The target is a PIN domain protein from unclassified Candidatus Bathyarchaeota.

Target sequence: MAGVAKGGGKPLALLDSNVIVYSMVTDYPNKESHARCRNLLERGLKGELDHILSLNPIVVVEVFAALRRLLNWSEAEFRTGSLLRSKRIAFLSISREVAENSVRWAKEKGVPVNDAMIGANMVELANLIYTIDEEHFEKLEEYGVKILNPIRL

Starting minibinder sequence: MSELLKKVIAEVKDFYSKHPEHLKNDPKTPLPPVINMAEDVEEANGLELTEEEKEQVKEHYKSLFNQ

Co-folded model of the target and the binder:
């Protein structure tokens, strides 16, 4: 089991990459979405949420790719590196079972494999996913995937 | 101003003076980097900033973009 956040006992919330990208690029994709995702991240970093925010390897890679495209390589390294070094954000590993489930769920529900992997990782190790894109994850609800959209809150 | 707060502010200023490229795109977004710097200084000194001092760090960070 990957590291559990210090402070013991708060449930974990896995961040989908779009929430992180929206939080880290000013006014992207628009002012309101940016502000809401930034507020979520800031509250998580301050310990003000009911959940400990978390990352996994797929989310980190997707965030890096998006930041490199939207900004540049140096900023992508800097911002993803700061997330990985944060003492306030847990990091979840990907088990063999999560990998196997991600492939199976993607096939059964017709969703991208990365989304299915994030879903399976949440079901194994966390309590919900923060995501902007509800469509794919809603198809995974019968497996136990739970989401919350910070823009709709 | 406490000595701890001075050290945190100095660390933030020193970092961004050496890496001005990181100021171009986001003058108002508090990012993990500044929080990480503050926590590293706190740990190195065995002290914690007050909530007021944490807000002062954020204000100094914002001033690097010269609002």

All structures and binding outcomes here are predictions from modeled interfaces, and none has been measured.

The binder's K58, in helix 4, sits near a like charge on the target, K46. Would the K58->V variant be expected to hurt the binder's grip? No, predicted binding holds steady. V58 only grazes target E42, while binder N25 and D26 pick up contacts with target E75, R79 and V25. Any repulsion between the lysines probably costs little. The starting design remains the template, the best design so far and the one on which each replacement is made.

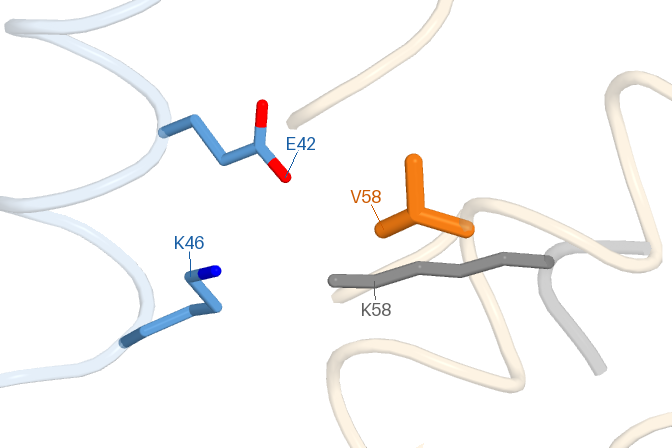
K58->V beside target E42 and K46, with the old side chain in gray, the new one in orange and target residues in blue. These views use one predicted model apiece and draw its polar contacts as dashes; only those that persist from model to model count as bonds in the text.

F15, in the binder's first helix, rests against target F78. Which direction does the predicted affinity move with F15->P? Downward, and the model finds no reliable bound arrangement. Proline removes an aromatic contact and also tends to break helices, so either effect could be responsible. The template keeps F15.

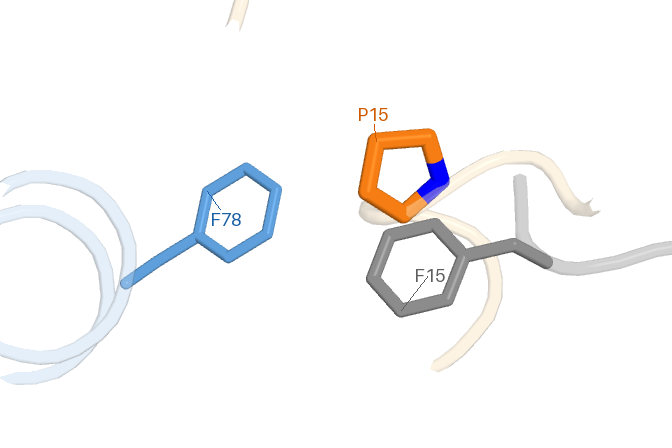
F15->P, laid onto the template's pose, with target F78.

In helix 3, binder E39 forms a salt bridge with target R88. Is the E39->K variant predicted to be a stronger or weaker binder than the template? Weaker, with no trustworthy placement on the target. The replacement brings a positive charge toward target K87 and R88, which likely turns attraction into repulsion. E39 stays.

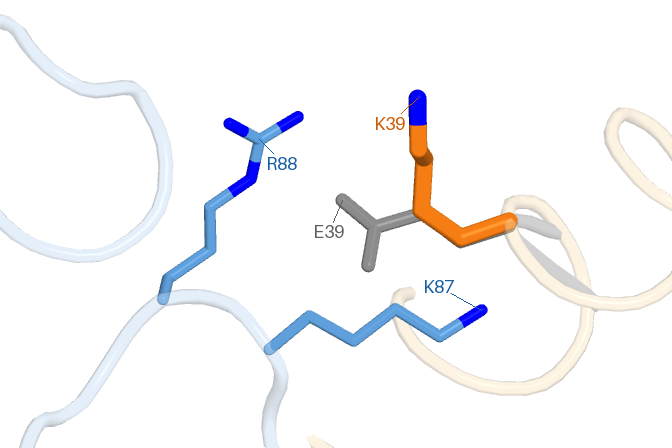
E39->K, laid onto the template's pose, with target K87 and R88.

Binder H22, in helix 2, hydrogen bonds to target E75 and lies against both E75 and F78. Would H22->S loosen the modeled grip? Yes, it weakens predicted binding and leaves the pose uncertain. Serine can form hydrogen bonds, but it is probably too short to reach the glutamate and has no ring to lay against F78. The replacement is dropped.

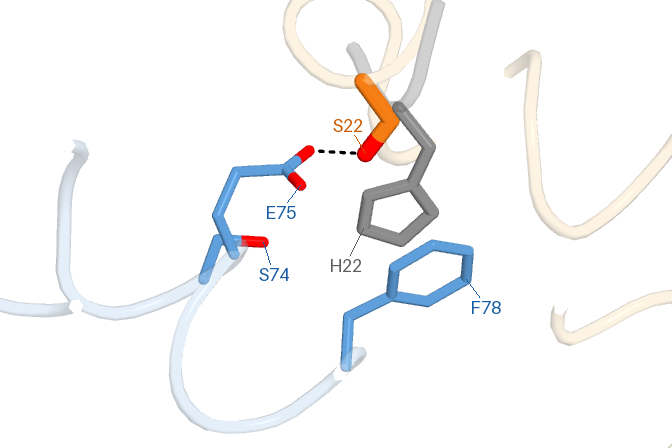
H22->S with target S74, E75 and F78.

Which way does the computed affinity go with E39->Q, which removes the charge from the binder's salt-bridge partner for target R88? Nowhere; it stays about where it was. The salt bridge is gone, but Q39 hydrogen bonds to the backbone of target L45. A neutral, polar side chain of the same size can apparently compensate by finding another partner. With no clear gain, the template keeps E39.

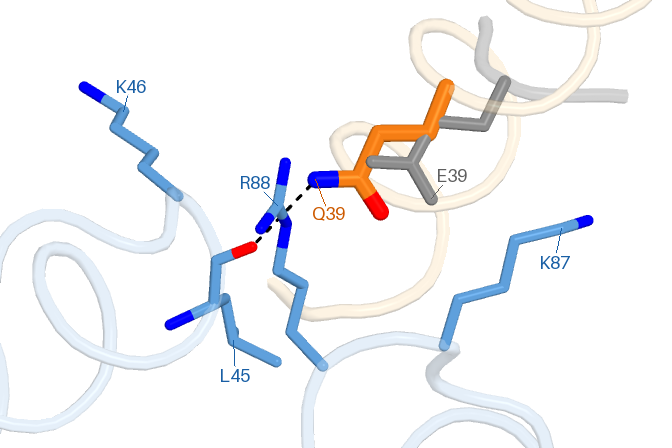
E39->Q with target L45, K46, K87 and R88.

D26, in the binder's loop between helices 2 and 3, makes a hydrogen bond to target T26 and a salt bridge with target R79. Is D26->H expected to bind more strongly or more weakly than the template? More strongly. H26 gives up both polar contacts and lies against R79 instead. Around it, the backbone of binder N25 hydrogen bonds to R79, and binder P27 settles against target M24 and H34. The gain may come from a better fit of the loop as a whole, outweighing the lost charge pair. This variant becomes the template.

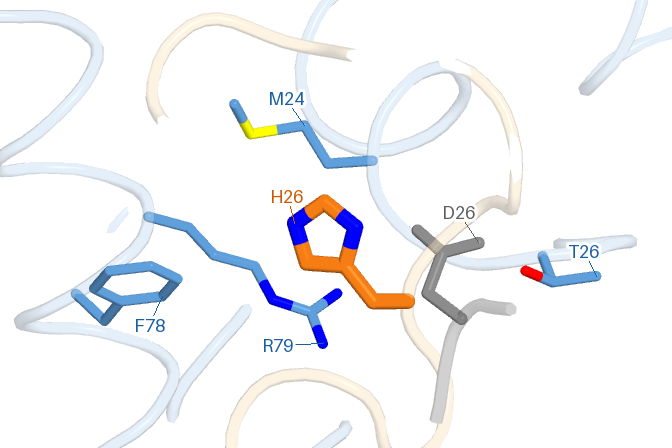
D26->H with target M24, T26, F78 and R79.

In this template, binder E39 leans on target R88 as well as pairing with its charge. Would E39->L hurt the predicted grip? Yes, severely, and no dependable complex emerges. Leucine offers neither the salt bridge of glutamate nor the hydrogen bond that glutamine found. The position seems to need a polar side chain that is not positively charged, and E39 is retained.

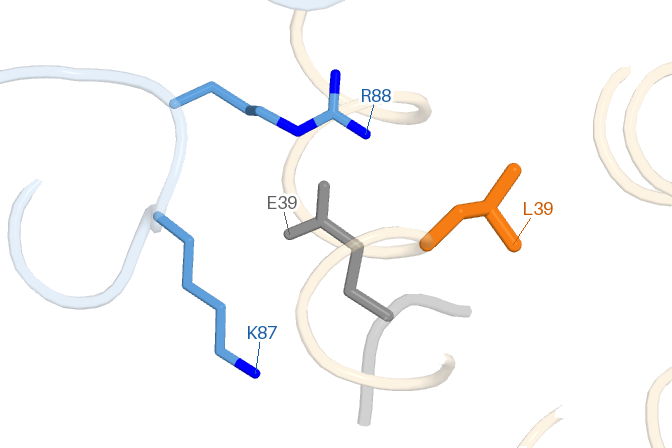
E39->L, laid onto the template's pose, with target K87 and R88.

Binder H22 still hydrogen bonds to target E75 and touches target F78. Which direction does the modeled affinity move with H22->F? Sharply downward, with the binder's position left unresolved. Phenylalanine supplies a ring but cannot donate a hydrogen bond to the glutamate. Taken with the serine result, this suggests that the site needs histidine's combination of a ring and a polar group. H22 stays.

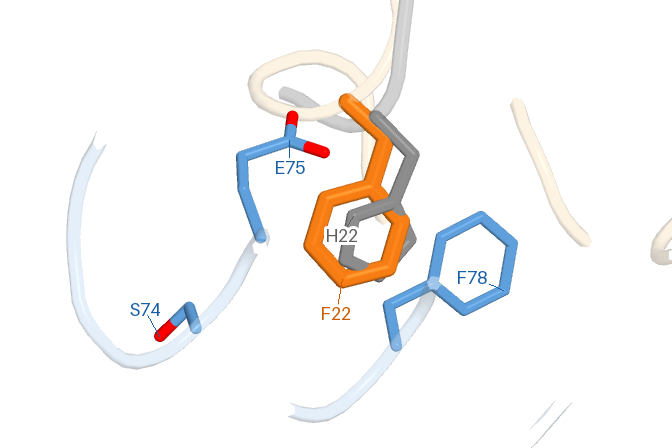
H22->F with target S74, E75 and F78.

Y16, in helix 1 of the binder, only brushes target F78. Is the Y16->V variant a stronger or weaker binder in the predictions? Much weaker, and it cannot be docked with confidence. So slight a contact does not explain the loss. The tyrosine may support the binder's own fold, which a small, branched valine would do less well. The template keeps Y16.

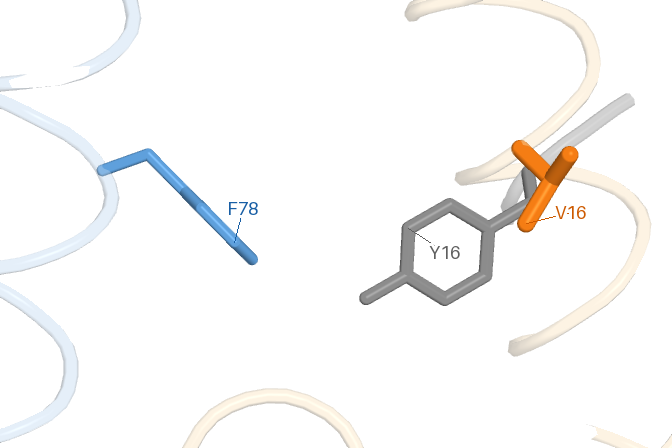
Y16->V with target F78.

In the binder's loop, P27 nestles against target M24, H34 and R38. Would P27->R be expected to weaken the grip? No, it greatly improves predicted binding. The binder shifts on the target, and the backbone of R27 hydrogen bonds with target T26, including a backbone-to-backbone bond. Binder K28 now lies against target L71 and E75 and forms a salt bridge with E75, while binder K24, N25 and H26 lose their contacts with target R79.

Proline has a constrained backbone with no amide hydrogen to donate, so removing it plausibly frees the loop to pair with the target. The benefit may owe as much to that freedom as to arginine itself. The template now carries D26->H/P27->R.

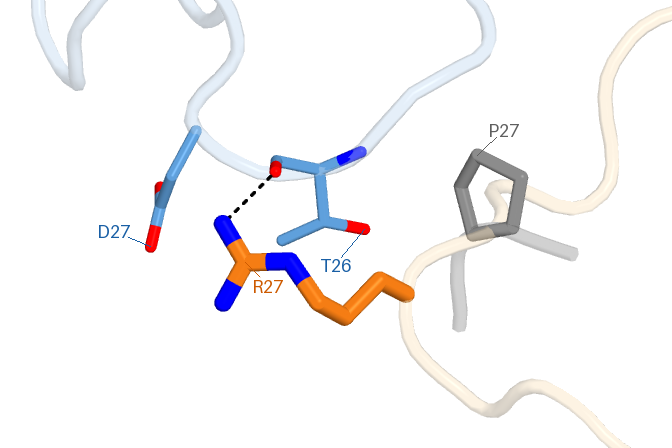
P27->R with target T26 and D27, the old binder laid onto the new pose.

Binder F15 continues to sit against target F78. Where does the predicted affinity go with F15->I? Far down, and the model offers no convincing pose. Isoleucine is hydrophobic, but it is smaller and branches near the backbone, so it probably cannot reproduce the broad contact of a flat ring. F15 is kept.

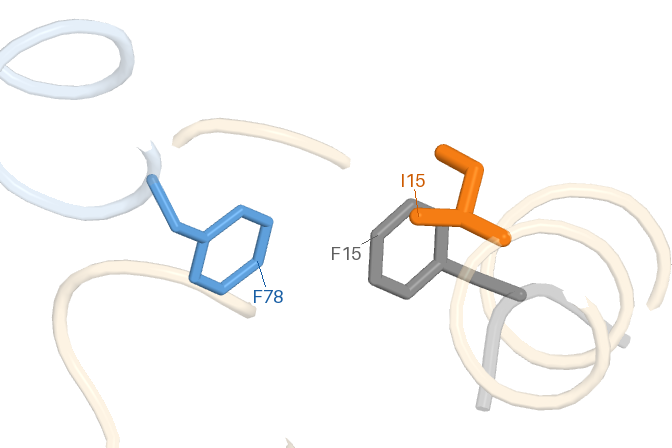
F15->I with target F78.

The binder's loop residue K28 touches target L71 and E75 and is salt-bridged to E75. Is K28->V computed to be stronger or weaker than the template? Stronger. V28 loses the salt bridge but fits against target L71, E75 and R79. Elsewhere, binder H22 gains contact with E75, P33 meets R79, and N36 hydrogen bonds to target S86. A compact nonpolar group likely suits the surface formed by the leucine and the carbon stems of the two charged residues, and it may let neighboring parts of the binder seat better. The template becomes D26->H/P27->R/K28->V.

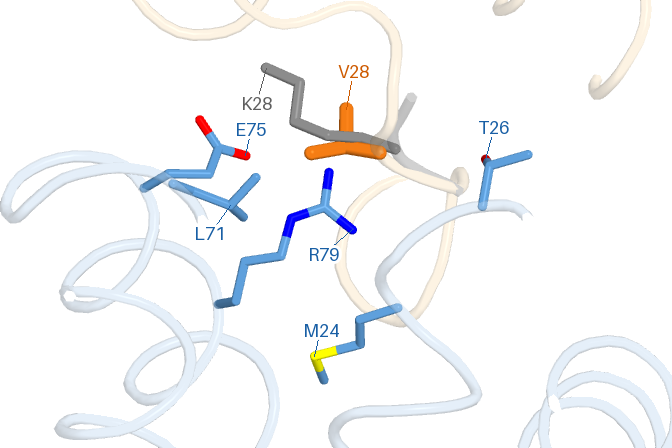
K28->V with target M24, T26, L71, E75 and R79.

With binder V28 lodged against target L71, E75 and R79, would V28->N hurt the modeled grip? Yes, it weakens predicted binding drastically, and the complex becomes uncertain. Asparagine is close to valine in size, but its amide is polar, and it lacks the carbon chain that lysine could lay against L71. Nonpolar contact appears to be what this spot rewards, and V28 stays.

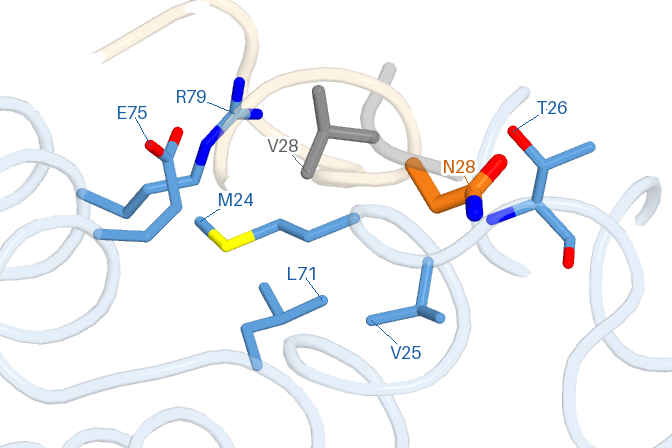
V28->N, laid onto the template's pose, with target M24, V25, T26, L71, E75 and R79.

From helix 4, binder Y61 hydrogen bonds to target R79. Which direction does the expected affinity move with Y61->I? Steeply downward. I61 makes no consistent contact with the target. Binder P33 also loses touch with R79 and binder N36 stops resting on target S86, although binder K54 gains contact with target K46. Isoleucine lacks both the reach and the hydroxyl of tyrosine, which may help hold R79 where the rest of the binder can meet it. The template keeps Y61.

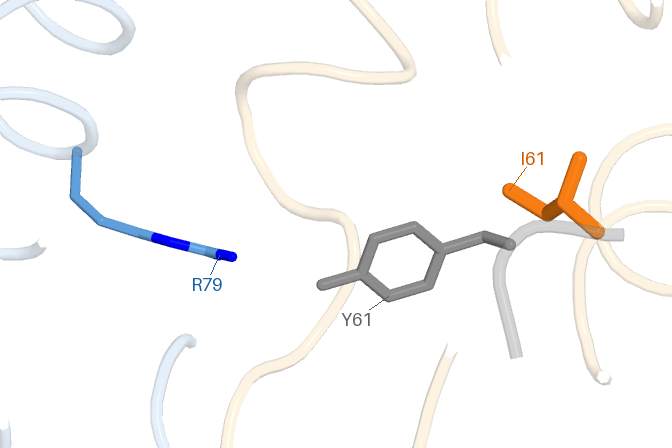
Y61->I with target R79.

Also in helix 4, binder K54 makes only glancing contact with target K46 and E48. Is the K54->R variant predicted to be stronger or weaker than the template? Neither; the two are about on par. R54 forms a salt bridge with E48 and lies against K46, but that also brings two positive charges together. The attraction and repulsion may roughly cancel, and the replacement is not carried forward.

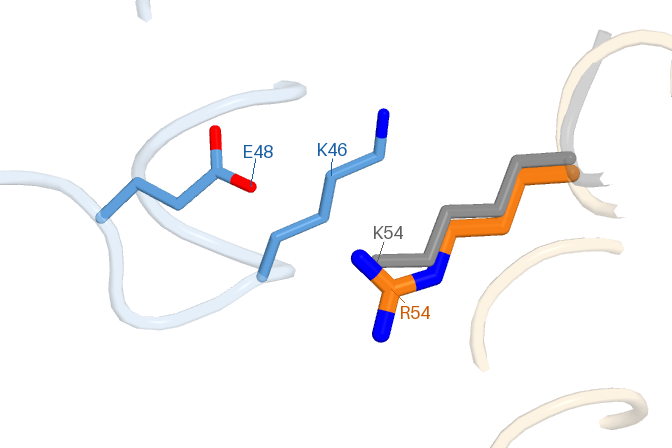
K54->R with target K46 and E48.

P33, in the binder's third helix, fits against target F78, R79 and S82. Would P33->I harm the predicted grip? Yes, greatly, leaving no credible bound structure. Isoleucine may be too bulky for this close contact, and it lacks the ring with which proline fixes the backbone near the start of a helix. P33 is retained.

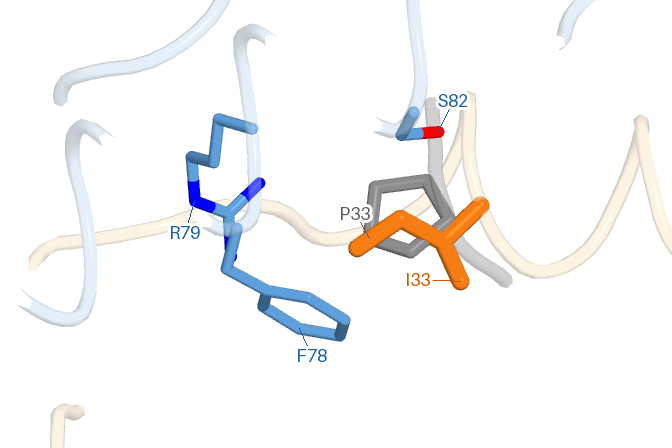
P33->I with target F78, R79 and S82.

Which way does the computed affinity move when that same binder proline, against target F78, R79 and S82, is replaced by P33->V? Far downward, again without a reliable pose. Valine is close to proline in size, so bulk alone is unlikely to explain both results. The shape of the ring or its restraint on the backbone probably matters, and the template keeps it.

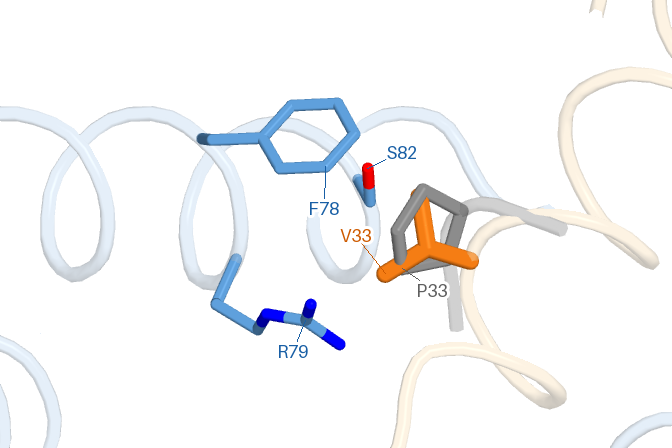
P33->V with target F78, R79 and S82.

Binder F15 has target F78 as its partner in this template too. Is F15->R expected to be a stronger or weaker binder? Much weaker, with no settled placement on the target. Arginine puts a flexible, charged side chain on a hydrophobic contact, with the target's positive R85 nearby. Proline, isoleucine and arginine all lack an aromatic ring, which is the simplest explanation for their shared losses. F15 stays.

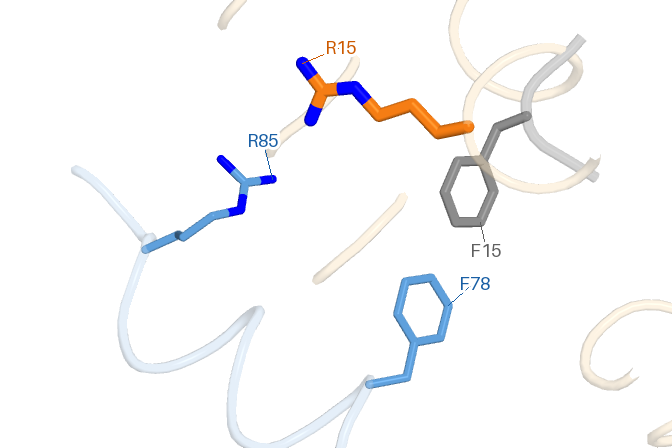
F15->R with target F78 and R85.

The best design overall carries D26->H/P27->R/K28->V. It is predicted to bind far better than the starting design, and its interface is modeled with confidence.

Final sequence: MSELLKKVIAEVKDFYSKHPEHLKNHRVTPLPPVINMAEDVEEANGLELTEEEKEQVKEHYKSLFNQ

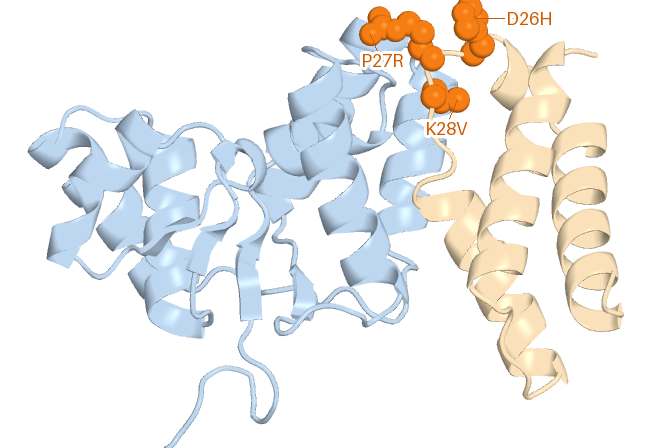
The whole final complex, with the target in pale blue, the binder in pale orange and the side chains that differ from the start as orange spheres.

The predictions favor a binder that covers the target helix bearing E75, F78, R79 and S82. On the binder, that means an aromatic ring at position 15, a histidine at 22 that both packs and hydrogen bonds, a proline at 33, and a tyrosine at 61 that reaches target R79. Y16 is also worth keeping despite its slight contact.

In the binder's loop, they favor histidine over aspartate at 26, a backbone at 27 that can pair with target T26, as arginine's does, and a compact nonpolar residue at 28 against target L71. Binder T29, L31, P32 and I35 extend the modeled interface across target M24, L41, L45 and L83, and N36 hydrogen bonds to target S82 and S86, though none of these is tested by replacement.

Facing target K87 and R88, the binder uses the acidic E39, D40 and E43, and glutamine is tolerated at 39. The replacements tried at 54 and 58 make little predicted difference. The predictions argue against a positive or greasy side chain at 39, a small polar one at 28, proline at 27, and giving up the rings at 15, 16, 22, 33 or 61. A salt bridge need not be preserved for its own sake, since predicted binding improves at both 26 and 28 when one gives way to packing.